Editing a minibinder against a viral Ig-like domain

The target was a viral protein annotated as bacterial Ig-like domain-containing, possibly just one domain of it: MSAIINHAVASGKVGRGQAIQVNGKFDGLAQPHLVTLSLDGKVVEQIYTDQQGYFKAELDSKGLSVGAHTVSYFLEENTEAGQEHTGDIKVRVTK

The starting design was a 66-residue minibinder: SELERLMERLRQFGDVSAEITPMDGYVRGVLQFIDKNDMIHLLQVRADTADEVRRHFMRVIREALQ

Predicted starting complex, target first:
């Protein structure tokens, strides 16, 4: 099996109302794939990667309580690559 | 080990953690770095062996230390 690699960079802290930045890449992609982003287990955005597997999202924090929240991203692979991959990043919302 | 030395060097610039977890039929690695601007850098690797996961961690850490 070839290694499956993804990476992301995200805001670790945001003030309430500021966007949570998420920039990531799934290695080894040769076409756009759908990325699903969730906040605390609730889907908040679905976007396509570019052809090289990069994606960029800005998630609204306006409705989030002060404290820790979990951003999740995953690529639901269809039958060709056959794999699901999820990243979880803890972000803090401040006043 | 070489990975531990590289992680220790990277810790001079922020918080570093790594987990390598055997799964059913593969190994999962998670490397996290929180930089001084509170940006969280996450690397996830799914590979056949823990040694392969470690090699990918080492490659990424070396790139970050440049």

The site lay along the target's N-terminal strand. The binder's third strand paired with it, with Asp38, Ile40, Leu42, Gln44 and Arg46 making backbone hydrogen bonds to target Gly12, Ala10, Ala8, Asn6 and Ile4, respectively. Binder Leu42 also reached across to target Tyr73, Gly87 and Ile89. All structures and binding effects here were predicted, and experiments might show something different.

The first variant, R28A, trimmed a second-strand arginine that hydrogen-bonded to the backbone of target Thr86. When evaluated, it neither helped nor hurt predicted binding. Ala28 made no lasting contact, suggesting that the bond was dispensable. The starting sequence remained the working design, which changed only when an edit improved on it.

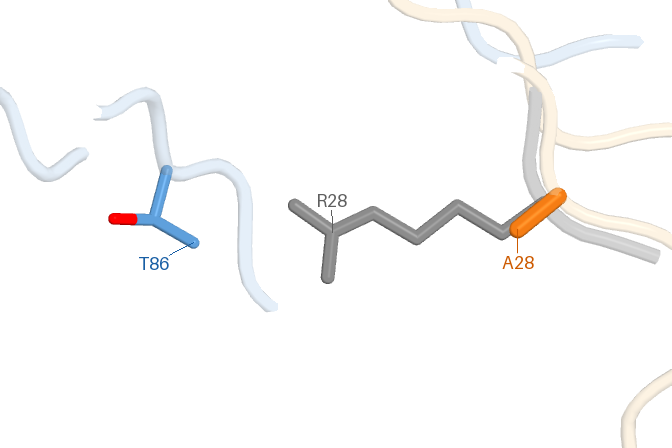
R28A beside target Thr86, with the old side chain gray, the new one orange and target residues blue. Here and below, any dashes link polar atoms that lie close in one sampled model; a bond that most other predictions lack is treated as absent in the text.

Q44P replaced a third-strand glutamine that, besides its backbone pairing, hydrogen-bonded to target Asn6, His85 and the Thr86 backbone. In the model, the edit seemed to hurt binding. Pro44 rested against target Asn6 and Glu84 but made none of those bonds. Proline lacks an amide hydrogen, so interrupted strand pairing was the likely cost.

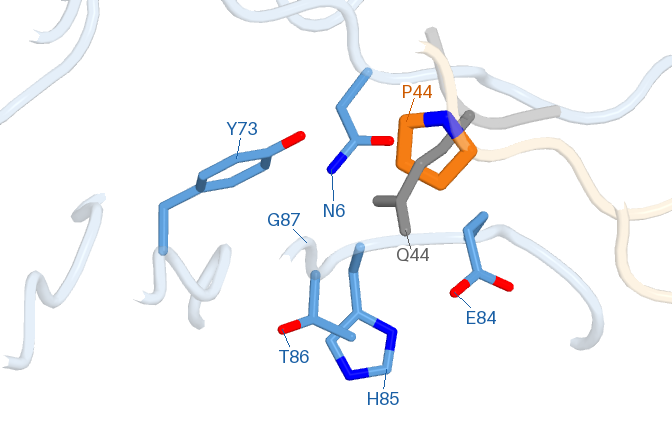
Q44P with target Asn6, Glu84, His85 and Thr86.

Q44H put histidine in place of the same glutamine, amid target Asn6, His85 and Thr86. This variant was predicted to be just as able to bind. His44 kept only the backbone bond to target Asn6, which suggested that the main chain mattered more here than the side-chain network.

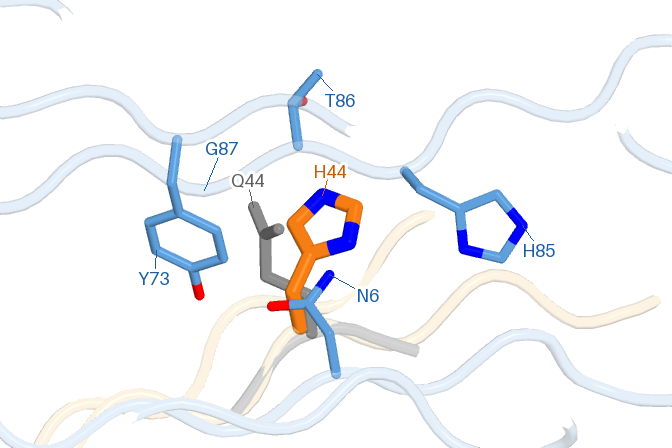
Q44H with target Asn6, His85 and Thr86.

M39L exchanged a third-strand methionine lying against target Val9, Ala10 and Ser11. Computed affinity came out flat. Leu39 retained only the contact with target Val9, so methionine's longer reach apparently added little.

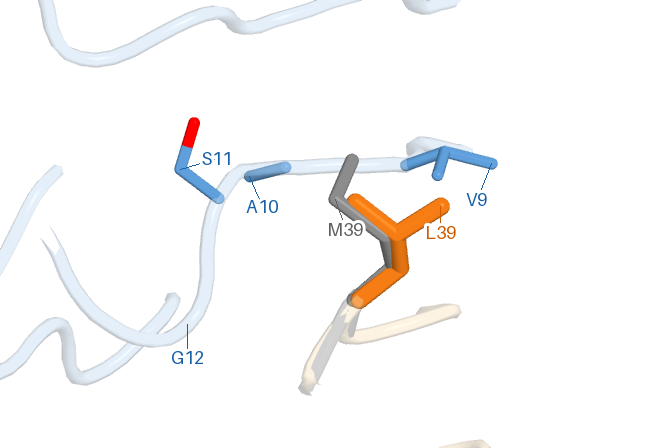
M39L alongside target Val9 through Gly12.

D38T removed the charge from an aspartate that paired with target Gly12 and leaned on target Lys13. The edit was expected to leave the strength of the complex unchanged. Thr38 lost the lysine contact but kept the backbone bond, which was probably sufficient.

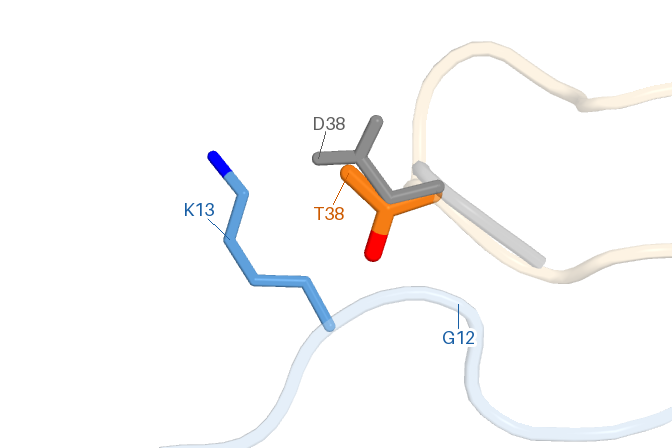
D38T with target Gly12 and Lys13.

M39N put a short polar residue where methionine had covered target Val9, Ala10 and Ser11. On evaluation, modelled binding was neither better nor worse. Asn39 only grazed that stretch, strengthening the inference that packing from this position contributed little.

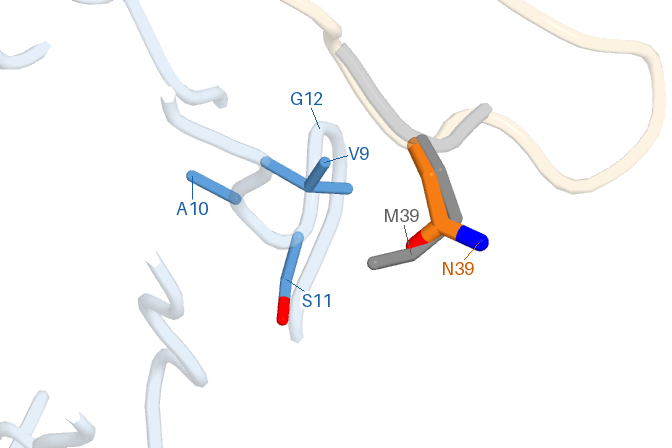
M39N alongside target Val9 through Gly12.

H56V altered the binder's second helix, where histidine sat against target Ala3 and Ile5. The change seemed neutral for predicted binding. Val56 still touched target Ile5 but no longer reached Ala3, and binder Val45 lost its own contact with that isoleucine. A small hydrophobic group appeared adequate on the helix.

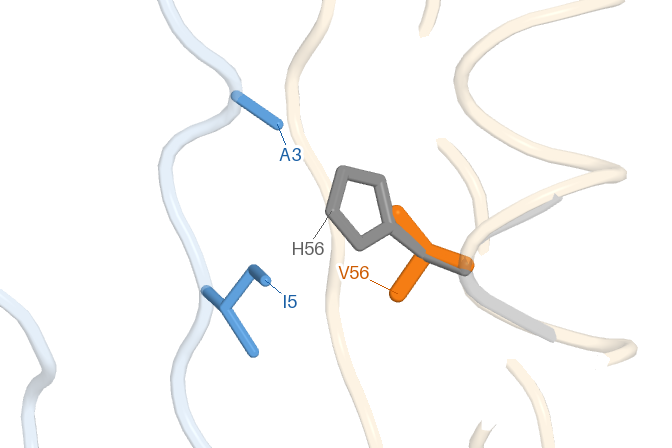
H56V with target Ala3 and Ile5.

R28L substituted leucine for the arginine bonded to the backbone of target Thr86. The model left the binder about as able to bind as before. Like alanine, Leu28 found no stable partner, so a larger nonpolar group apparently had nothing to gain there.

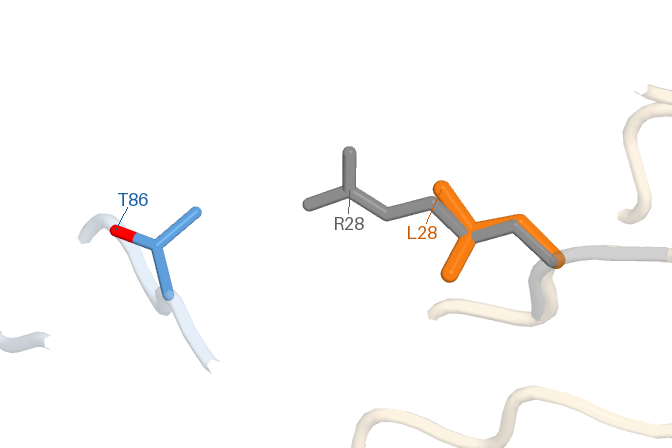
R28L beside target Thr86.

Y26F removed the hydroxyl from a second-strand tyrosine that had no persistent target contact. Predicted affinity held level. Phe26 settled against target Met1, but touching a probably mobile chain end may have been worth little.

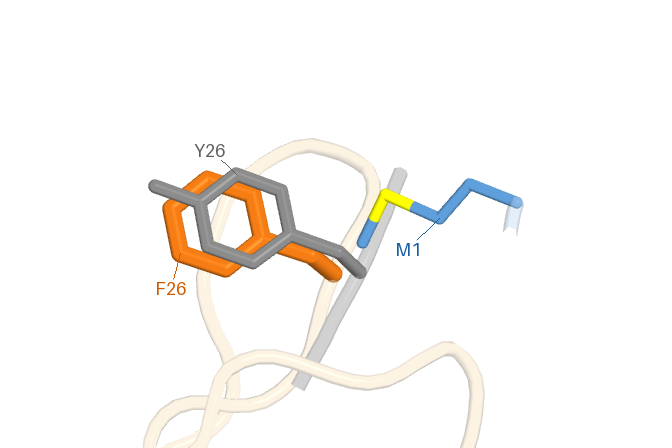
Y26F beside target Met1.

I40V shortened a third-strand isoleucine that paired with target Ala10 and nestled against target Gly12 and Ile89. The edit was expected to strengthen the complex, and it entered the working design. Val40 kept the backbone bond and the target Ile89 contact while releasing Gly12. Binder Asp38 gained a salt bridge to target Lys13, and binder Arg28 lost its bond to target Thr86. Valine suits strands well, and its smaller size may have let this end seat more comfortably.

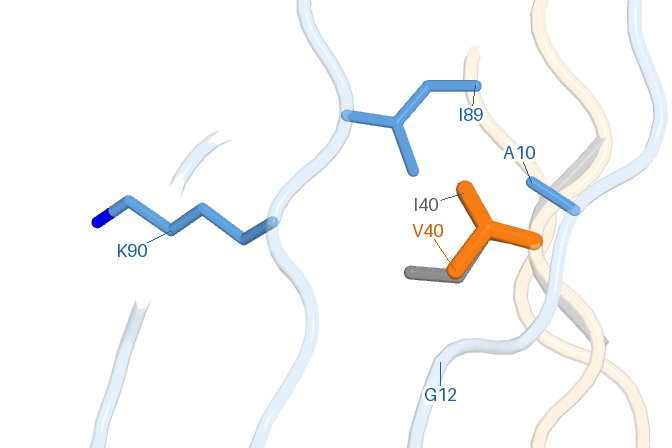
I40V with target Ala10, Gly12, Ile89 and Lys90.

On the I40V background, Q32E charged a second-strand position that had no regular contact with the target. Evaluation showed neither help nor harm to predicted binding. Glu32 also stayed unengaged, presumably leaving its charge without a useful partner.

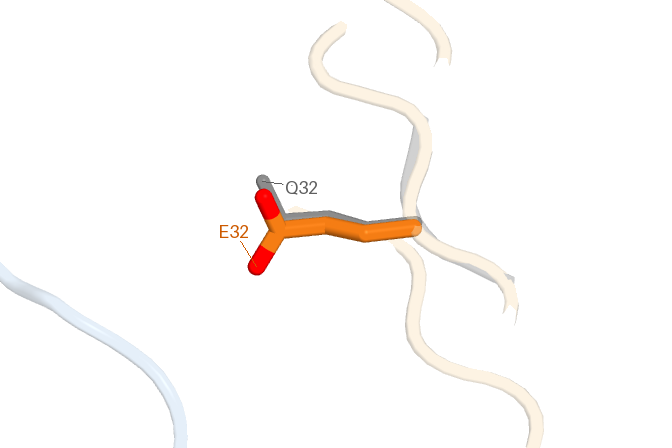
Q32E, with no target residue close enough to be drawn.

G25E gave an acidic side chain to a binder loop glycine that made no sustained target contact. It looked neutral for modelled binding. Glu25 made none either, although binder Asp38 lost its salt bridge to target Lys13 and binder Arg46 its packing against target Ile4. Neither interaction appeared essential.

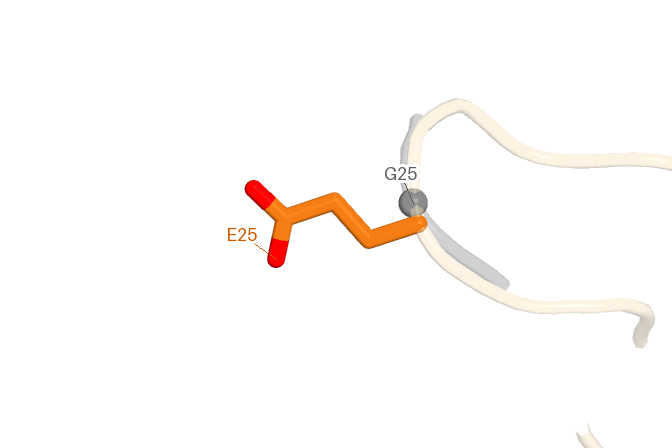
G25E, with no target residue near enough to show.

Q44E made an acid of the glutamine that, in the working design, paired with target Asn6 and both touched target Thr86 and bonded to its backbone. The variant was predicted to bind about equally well. Glu44 kept the pairing and packing, exchanging the Thr86 bond for another to target Asn6, while binder Arg28 regained its bond to target Thr86. Again the position seemed tolerant provided the backbone paired.

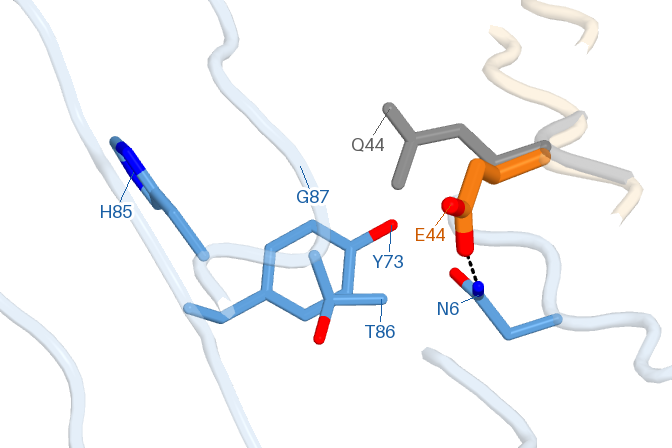
Q44E with target Asn6, Tyr73 and Thr86.

D38L placed leucine where aspartate paired with target Gly12 and now formed a salt bridge with target Lys13. Computed affinity went down. Leu38 kept the backbone bond and lay against the lysine without the charge pairing. Since that bridge had vanished harmlessly with G25E, the cost may have come from placing a bulky, greasy group in a polar spot.

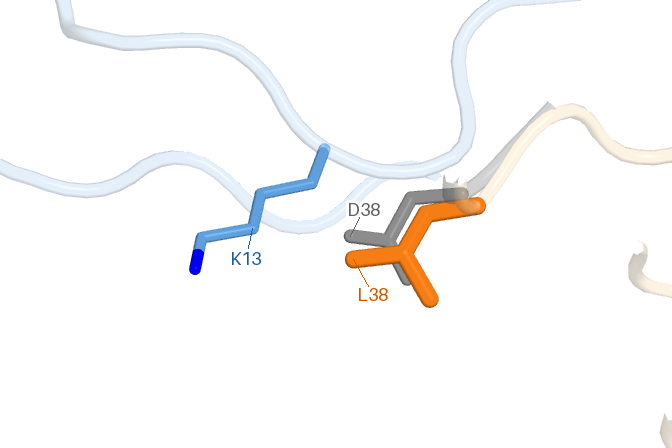
D38L beside target Lys13.

L43I moved the branch point of a third-strand leucine that only brushed target Ile5, Asn6 and His7. This was expected to weaken the complex. Yet Ile43 packed against target His7, and binder Gln44 gained a hydrogen bond to target Asn6. The contacts did not explain the loss.

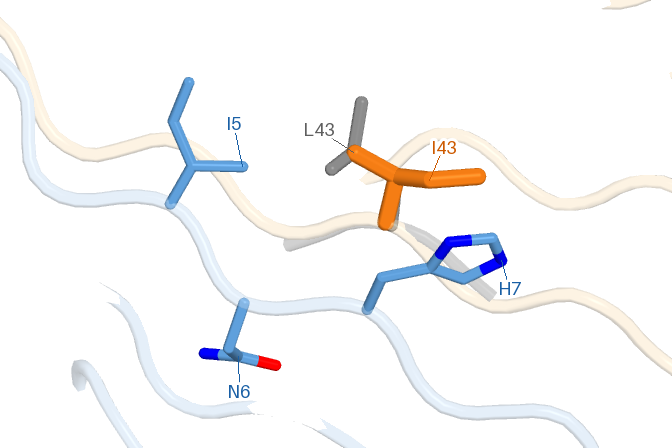
L43I with target Ile5, Asn6 and His7.

D38T was then tried with Val40 present, replacing the aspartate that paired with target Gly12 and bridged to target Lys13. It neither raised nor lowered predicted binding. Thr38 kept the backbone bond and lysine packing without the salt bridge, just as leucine had. Their different outcomes suggested that a small polar side chain mattered more than charge.

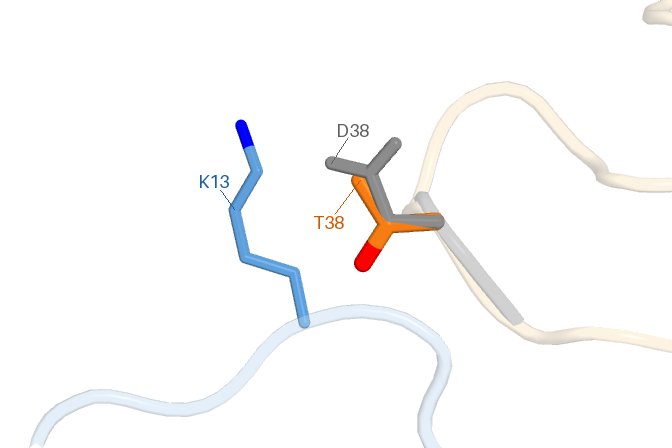
D38T beside target Lys13.

V45W put tryptophan in place of a third-strand valine resting on target Ile5. In the prediction it seemed to hurt binding severely. Trp45 touched target Ala3 instead, and binder His56 lost its contact with target Ile5. The indole was probably too large for the space where the binder's strand and helix met the target.

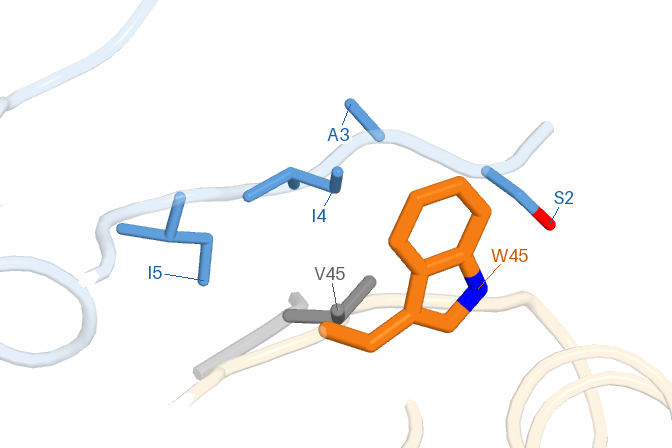
V45W alongside target Ser2 through Ile5.

I34P introduced proline into the second strand, at an isoleucine with no consistent target contact. The variant was predicted to be far better able to bind, and it became the working design. Pro34 had no steady contact either, but binder Gln32 now hydrogen-bonded to the backbone of target Asp88, and binder His41 bonded to and packed against target His7. Binder Val45 lost touch with target Ile5. The benefit looked indirect, perhaps because proline restrained or reshaped the sheet and presented other residues better.

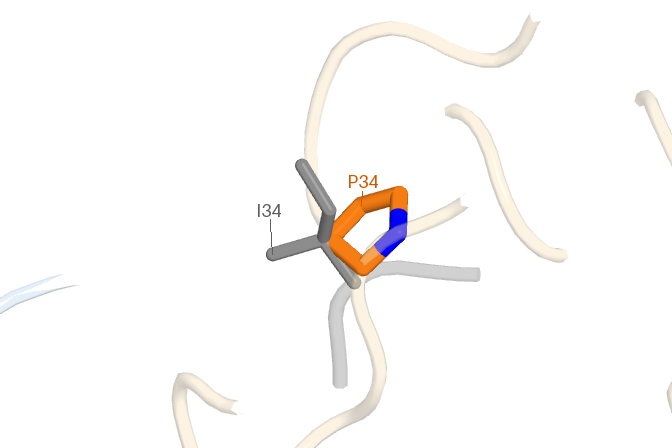
I34P, with no target residue within drawing range.

The best design overall carried I34P/I40V and was predicted to bind far better than the start, with a confidently modelled interface: SELERLMERLRQFGDVSAEITPMDGYVRGVLQFPDKNDMVHLLQVRADTADEVRRHFMRVIREALQ

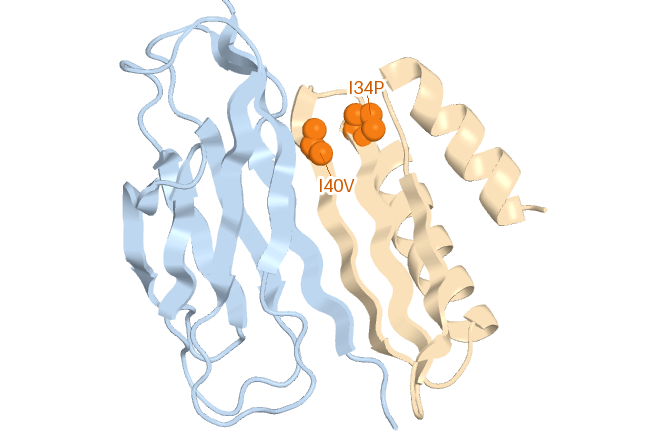
The final complex, with the target pale blue, the binder pale orange and the I34P/I40V side chains as orange spheres.

Taken together, the predictions favored a binder that extended the target's sheet, pairing binder positions 38, 40, 42, 44 and 46 with the target backbone from Gly12 back to Ile4. Along the binder's strand they preferred a small polar residue at 38, valine at 40 against target Ile89, leucine over isoleucine at 43, and a compact residue at 45. Position 44 accepted glutamine, histidine or glutamate. Binder His41, Leu42 and Arg46 supplied packing in the final model, but were never varied.

Binder positions 25, 26, 28, 32, 39 and 56 tolerated the edits tried, with no predicted gain. The changes to avoid were proline at 44 in the pairing strand, leucine at 38, isoleucine at 43 and especially tryptophan at 45. Proline at 34, one strand back from the paired edge, was strongly favored, suggesting that the shape of the supporting sheet deserved as much attention as the residues touching the target.